# Mutations in a nanobody against the biopolymer transporter ExbD

The target, bacterial ExbD: MPDGTRCDILTDTHAIEVDFADKWAEAIGQSLKYATQTGKKAGIVLKLKDRGDEKHLKRLREMARHYSMDIEIFLHRAS

The starting nanobody, numbered sequentially like the target: EVQLVESGGGLVQAGGSLRLSCAASGFTFIIIDMTWYRQAPGKEREWVAAITIGGRTGYADSVKGRFTISRDNSKNTVYLQMNSLKPEDTAVYYCNVVDLSGYLYLSDYWGQGTQVTVSS

Predicted starting complex, target first:
């Protein structure tokens, strides 16, 4: 990254942050920062440990919708 | 296809230590997350510890301060250092790996498990 920080995953199209669901607010900031620095689409892989983490996903979606954040969310629920 | 090889389980006395390993191979693109779960007889599978590709870690409250998760990205191997073991830690420990494909699809894979038995 130009400022010396590291994006978790950089693809041809996305700059992606991987975080646990309870860190959703930090994930927003990091994903948007990486997207700005790279010119790529912001992405978050959000790790849900159990059903109790669903509230964090809801909060992420509500925040992103309310402020029109261009973030693609990739969900992982352990199968 | 992703293949997982778990090792390091065994029998140990309370207060002892074990180190579990899980080596991943055959992944399609990037292993983004490696997690240890455990299951004791008659109980539901319990999340224990996880480490992301970025190095962020998480621990269940029951193991904080005693267990340390780490990964060696050059070997695609995750380790679980288990110290101050208690009989309550007795379980089969399972490795779970999340693979992100080049088409940005997430898939997870499970190991066969390794038995940890802590005698009092």
């Amino acid at each position: 990254m130009p400022d010396g920080t590291r994006c978790d995953i950089l693809t041809d199209t996305h700059a992606i942050e991987v975080d646990f669901a309870d860190k959703w607010a930090e994930a927003i900031g990091q994903s948007l920062k990486y997207a700005t620095q790279t010119g790529k689409k912001a992405g978050i892989v959000l790790k849900l440990k159990d059903r109790g983490d669903e509230k964090h996903l809801k909060r992420l979606r509500e925040m992103a919708r309310h402020y029109s954040m261009d973030i693609e969310i990739f969900l992982h629920r352990a199968s | 296809e992703v293949q997982l090889v778990e090792s390091g389980g065994g029998l140990v006395q309370a207060g002892g230590s074990l180190r579990l390993s899980c080596a991943a191979s055959g992944f399609t693109f990037i292993i983004i997350d490696m997690t240890w779960y455990r299951q004791a007889p008659g109980k539901e599978r319990e999340w224990v510890a996880a480490i992301t590709i970025g190095g962020r870690t998480g621990y269940a409250d029951s193991v904080k301060g005693r267990f340390t998760i780490s990964r060696d990205n050059s070997k695609n191997t995750v380790y679980l250092q288990m110290n101050s073991l208690k009989p309550e830690d007795t379980a089969v420990y399972y490795c779970n790996v999340v693979d992100l494909s080049g088409y940005l699809y997430l898939s997870d894979y499970w190991g066969q498990g390794t038995q940890v038995t802590v005698s009092s």

All structures and effects described here were computed, and none was confirmed by experiment.

## G54->L and D108->S

The starting nanobody served as the first template, the design that variants were built on and compared with. Its G54, in CDR2, grazed target D8, while D108, in CDR3, packed against target H76 and hydrogen-bonded to S79. The variant ranked far lower and could not be placed reliably on the target. Serine lacks aspartate's reach and charge, and leucine lacks glycine's flexibility, so either mutation could have been responsible.

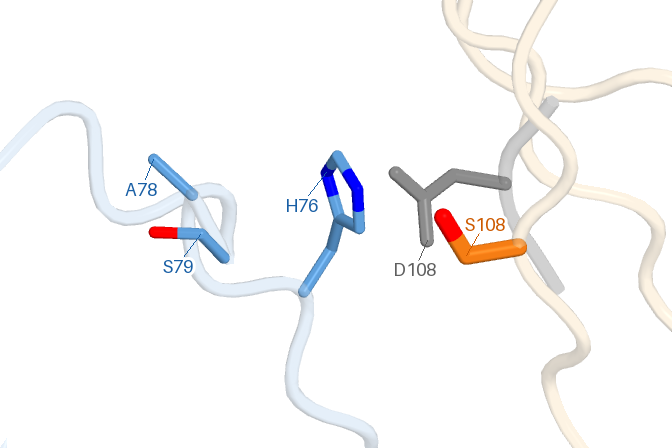
D108->S near target H76, A78 and S79, with the old side chain in gray, the new one in orange and the target residues in blue. Here and below, any dashes link polar atoms that lie close in one sampled model; the description keeps to bonds found in a majority of the models.

## I30->R, D33->Q, R56->P and V98->I

In CDR1, I30 brushed target I9, and D33 formed a salt bridge with target K47. R56, in CDR2, paired with the target's D8, E17 and D19 and hydrogen-bonded to the backbone of V18. V98, in CDR3, lay against target H76. Together the mutations were predicted to diminish binding severely, and no dependable binding mode emerged. Removing charged partners for the target was a plausible cause, though no mutation could be singled out.

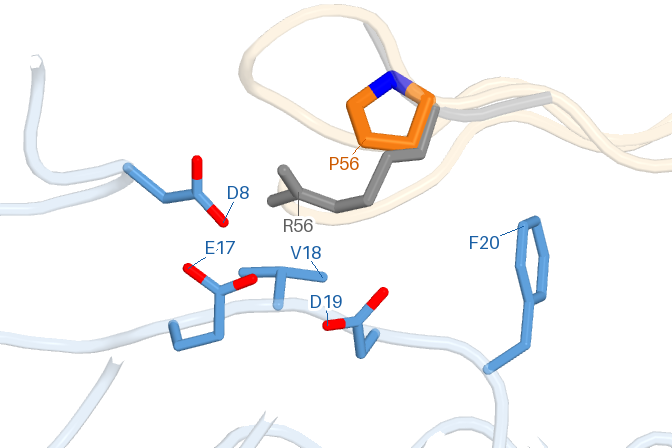
R56->P, laid onto the earlier design's pose, with target D8, E17, V18, D19 and F20.

## R56->K, T57->W, G58->V and D99->V

Next to R56 and its acidic partners, the nanobody's T57 and G58 only skimmed target F20. D99, in CDR3, had no lasting contact. This set was expected to help, and it became the template.

K56 kept the arginine's interactions, and V58 packed against target F20 and K49, while W57 and V99 made little or no contact. Framework W47 gained packing and a hydrogen bond with target D50, and the nanobody's L104 reached target T11. Valine's added nonpolar surface offered a likely explanation, but it was not tested alone.

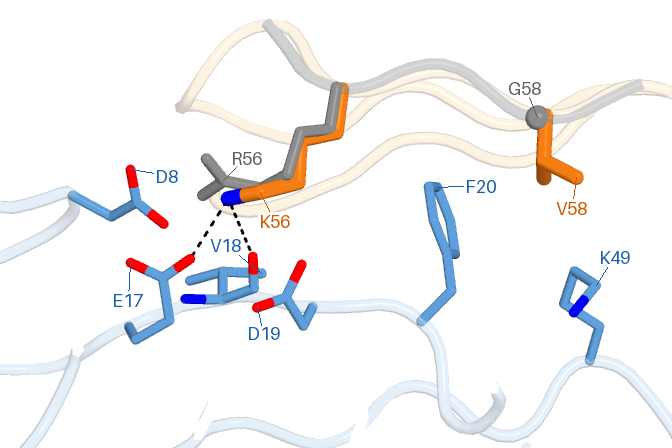
R56->K and G58->V with target D8, E17, V18, D19, F20 and K49.

## D33->N, T35->V, T52->V and L106->E

The template's D33 paired with target K47, which T35 touched lightly. T52, in CDR2, rested on target V18 and F20, and L106, in CDR3, on target V45 and F74. The variant ranked much lower, with no credible placement. Putting a carboxylate against nonpolar residues is usually costly, although the charge lost at position 33 or either valine may also have mattered.

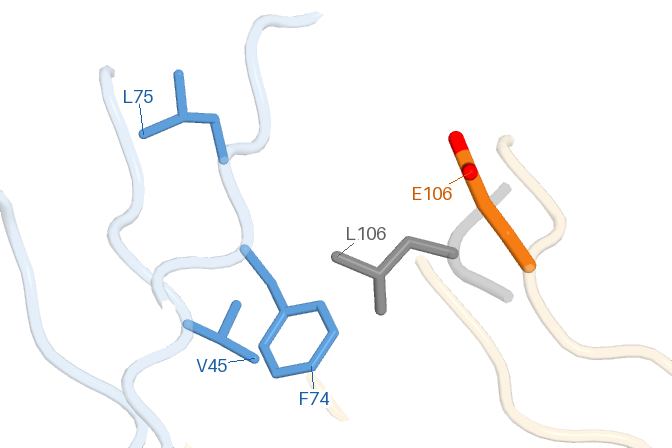
L106->E, laid onto the earlier design's pose, with target V45, F74 and L75.

## D33->E and L104->W

Nanobody D33 held its salt bridge to target K47, and L104, in CDR3, lay against target T11, H14 and F74. The predicted binding was essentially unchanged, so the template stayed. E33 preserved the salt bridge and reached target F20, while W104 added target I16. Both sites seemed to have room for a larger side chain of similar character, but the extra contact brought no net gain.

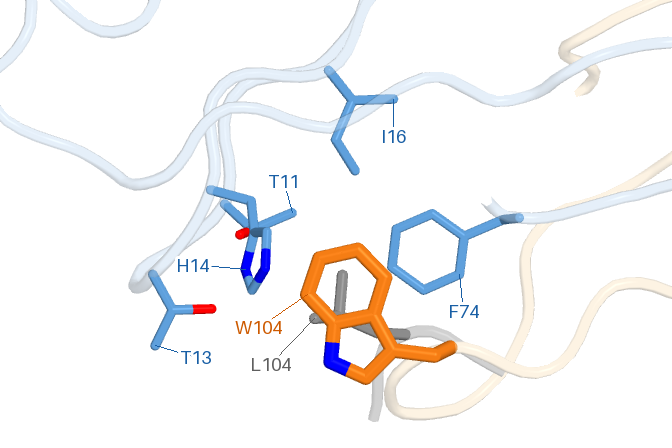
L104->W with target T11, T13, H14, I16 and F74.

## K56->S

The template's K56 bridged the acidic target residues D8, E17 and D19 and donated a hydrogen bond to the V18 backbone. Serine was expected to hurt. It hydrogen-bonded to target D19 and K23, but the salt bridges vanished, and nanobody L104 and W110 lost packing on target T11 and A78, respectively. A short, neutral side chain apparently could not satisfy a cluster of carboxylates.

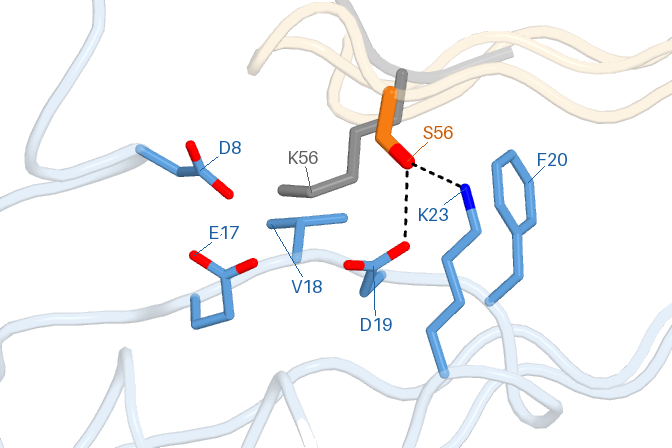
K56->S with target D8, E17, V18, D19, F20 and K23.

## I53->F

I53, in CDR2, packed against D8 and V18 on the target's strands. With phenylalanine there, the design ranked far below the template. The ring only grazed target D8 and I9. Nearby, nanobody I30 gained contact with target I9 and I32 with V18, while L100 lost I9. A flat, rigid ring probably could not settle where the branched isoleucine had fitted.

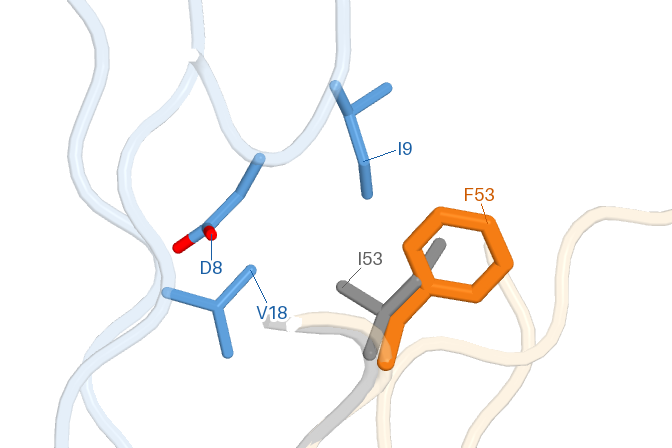
I53->F with target D8, I9 and V18.

## T52->F

The nanobody's small T52 sat against target V18 and F20. Phenylalanine was predicted to diminish binding sharply. It touched more of the target, adding D19 and K47, yet nanobody I53 lost target V18 and W47 lost target D50. The ring may have acted as a wedge, making its own contacts at the expense of others.

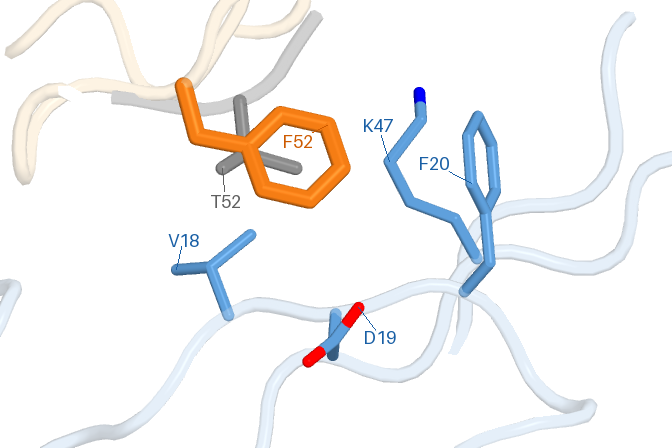
T52->F with target V18, D19, F20 and K47.

## T52->Y

Tyrosine was next to replace the threonine that lay on target V18 and F20. It too ranked far lower, and the complex could not be modelled with confidence. Tyrosine restored a hydroxyl group but was even longer than phenylalanine, which again suggested crowding.

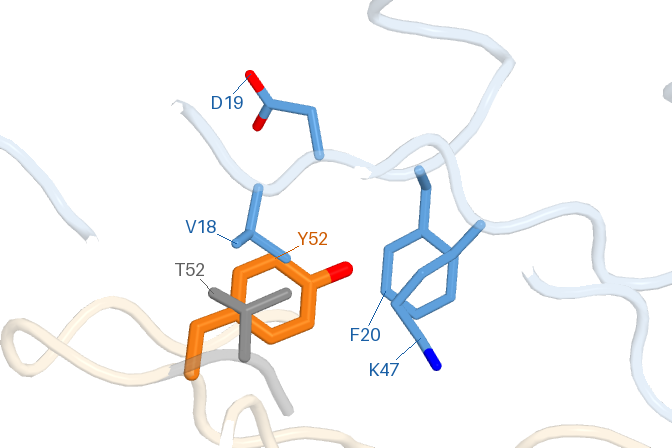
T52->Y with target V18, D19, F20 and K47.

## T52->L

Leucine offered a nonpolar, nonaromatic replacement for the same threonine beside target V18 and F20. The variant ranked about level with the template, which was retained. L52 kept those contacts and added target D19. Nanobody L106 gained target L75, while I32 lost target I9. The site evidently could do without a hydroxyl and accepted moderate growth more readily than a ring.

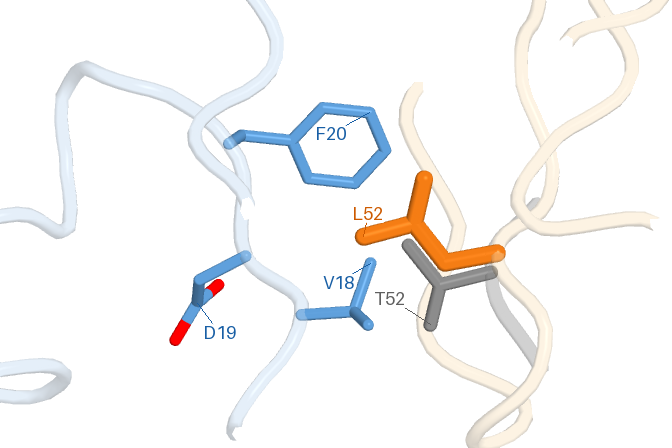
T52->L with target V18, D19 and F20.

## I32->L and D108->N

I32, in CDR1, packed on target I9 and V45, and nanobody D108 engaged target H76 and S79. The pair was expected to hurt. L32 kept its partners and added target V18, but N108 traded its contacts for a hydrogen bond to the backbone of target R77. Nanobody L104 also lost target F74. The disturbance around CDR3 pointed toward the asparagine without proving it responsible.

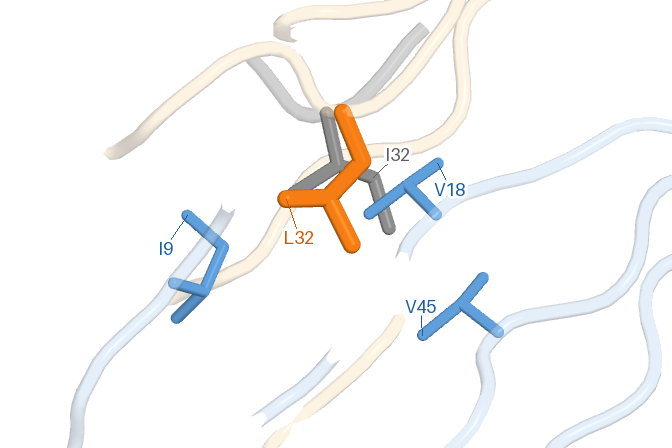
I32->L with target I9, V18 and V45.

## T35->S and T52->W

The template's T35 made only glancing contact with target K47, and T52 lay on target V18 and F20. A steep drop in ranking followed, and no trustworthy pose was found. Tryptophan fitted the pattern of aromatic residues crowding position 52, although the serine's share remained unknown.

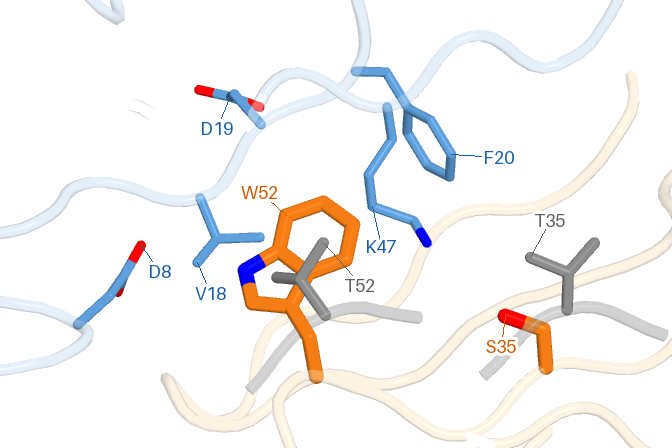
T52->W and T35->S with target D8, V18, D19, F20 and K47.

## D108->L

Nanobody D108 packed on target H76 and hydrogen-bonded to both the side chain and backbone of S79. Leucine was predicted to diminish binding greatly. It still touched H76 but could form no side-chain hydrogen bonds. Elsewhere, nanobody K56 lost its salt bridge to target D8, and T35 gained packing on target K47. Though similar in shape, leucine seemed unable to replace the carboxylate's polar interactions.

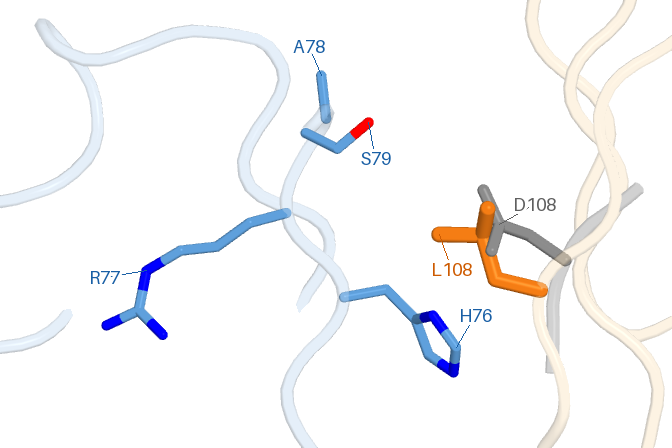
D108->L with target H76, R77, A78 and S79.

## I30->P, K56->R, W57->T and V58->G

This variant restored the starting CDR2 and put proline at I30, which had no persistent contact in the template. K56 had bound the target's acidic cluster, W57 had grazed target F20, and V58 had packed on F20 and K49. The design ranked lower.

R56 reproduced the lysine's interactions, but G58 hardly reached F20. Nanobody W47 lost target D50 and W110 lost A78, though L106 gained H76. This supported a role for V58 and the neighboring W47 contact, while leaving the other mutations unresolved.

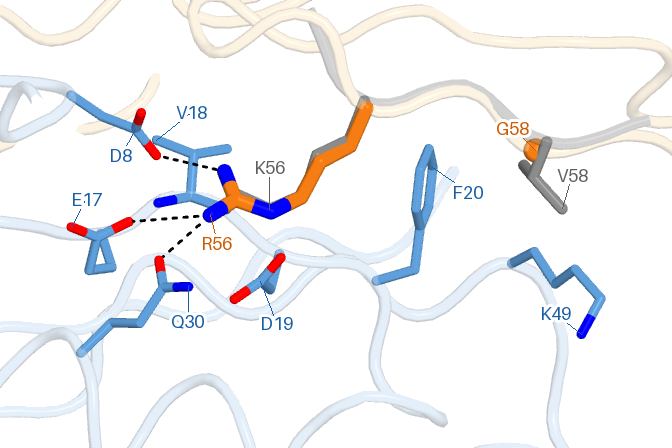
K56->R and V58->G with target D8, E17, V18, D19, F20, Q30 and K49.

## F29->Y and Y105->T

Neither F29 in CDR1 nor Y105 in CDR3 touched the target consistently. Changing both was predicted to boost binding, and the variant became the template. The new residues also stayed clear of the target, but nanobody L106 gained target L75 and H76 as L104 lost T11. Direct contacts at the mutated sites did not explain the gain, which may have come from a shift in loop shape.

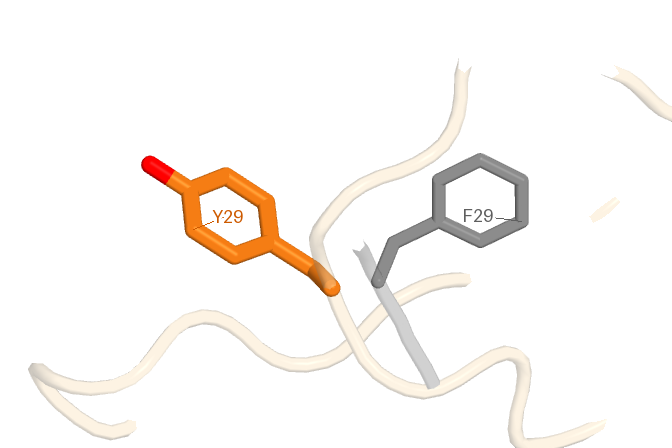
Close-up of F29->Y, with no target residue near enough to be drawn.

## G54->R and D108->N

In the new template, G54 lay at the edge of target D8, while D108 packed on and hydrogen-bonded to target H76. The combination was expected to hurt badly. R54 formed salt bridges with target D8 and E17 and a hydrogen bond to target Y34. However, N108 lost the hydrogen bond to H76, and nanobody I53 lost target I9, though L104 regained T11. The new salt bridges apparently could not offset the loss of the aspartate, the glycine or both.

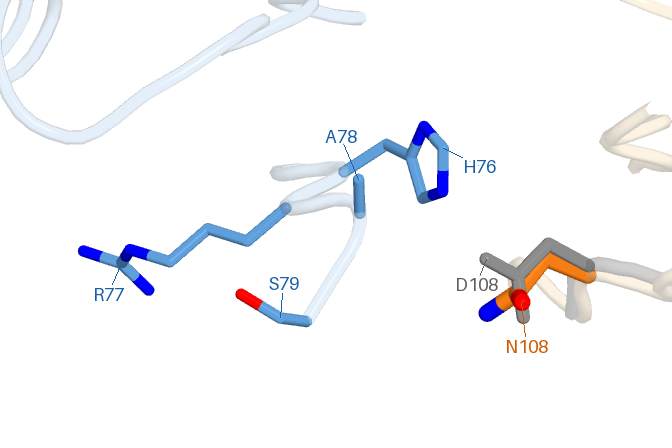
D108->N with target H76, R77, A78 and S79.

## K56->N and V98->L

Nanobody K56 paired with target D8, E17 and D19, and V98 rested on target H76. This variant ranked far lower. L98 still packed on H76, whereas N56 merely brushed target V18, D19 and F20. As with serine, the missing charge and reach at position 56 were a likely cause, though the bulkier leucine may have added to the cost.

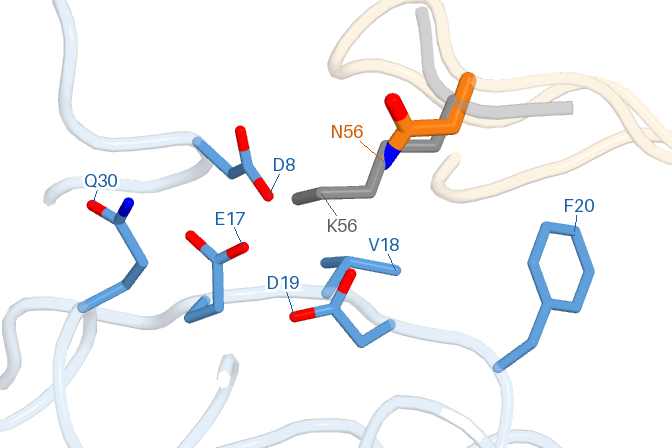
K56->N with target D8, E17, V18, D19, F20 and Q30.

## V98->G

Glycine removed the CDR3 side chain that had packed against target H76. The mutation was predicted to boost binding and was kept.

G98 scarcely touched H76. Instead, nanobody D33 left target K47 to pack on and hydrogen-bond to H76, and framework Y37 took up a hydrogen bond to K47. Nanobody L100 lost target I9. Removing the valine probably made room for a better polar arrangement around the histidine. Consistent with this, the variants with isoleucine or leucine here had ranked far lower, although both carried other mutations.

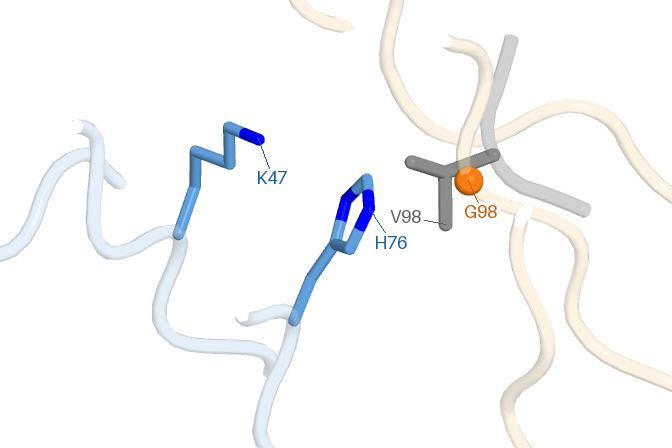
V98->G with target K47 and H76.

## The final design

The best design carried F29->Y, R56->K, T57->W, G58->V, V98->G, D99->V and Y105->T. It ranked far higher than the starting nanobody, and its interface was predicted with confidence.

Its sequence: EVQLVESGGGLVQAGGSLRLSCAASGFTYIIIDMTWYRQAPGKEREWVAAITIGGKWVYADSVKGRFTISRDNSKNTVYLQMNSLKPEDTAVYYCNVGVLSGYLTLSDYWGQGTQVTVSS

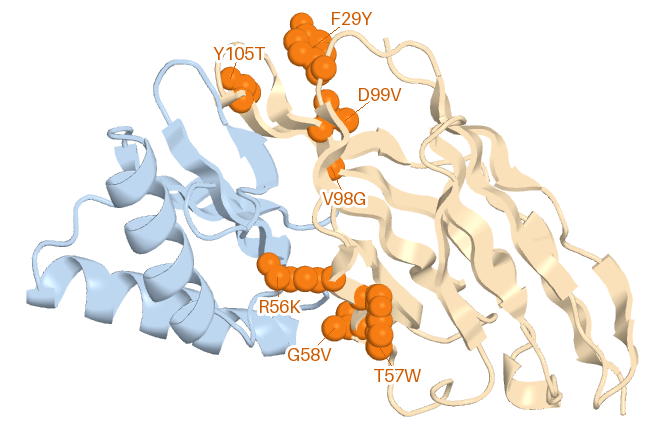
The final complex, with the target in pale blue, the nanobody in pale orange and side chains that differ from the start as orange spheres.

## What the predictions favored

The target's acidic D8, E17 and D19 called for a long, positive side chain at nanobody position 56, either lysine or arginine. Around target H76 and S79, the predictions favored aspartate at 108 and glycine at 98, with nanobody D33 and N96 hydrogen-bonding to the histidine.

Modest side chains suited the target's V18, F20 and I9: threonine or leucine at nanobody position 52, isoleucine at 53 and probably valine at 58. Nanobody I32, L104 and L106 covered the largely nonpolar surface around target V45 and F74. Framework Y37, W47 and W110 supplied aromatic packing and hydrogen bonds at target K47, K49, D50, A78 and S79, though they were never varied.

The changes to avoid were aromatic rings at nanobody positions 52 and 53, short neutral residues at 56, and loss of the carboxylate at 108. Replacing G54 or putting a charge at 106 also looked unfavorable, but was tried only alongside other mutations.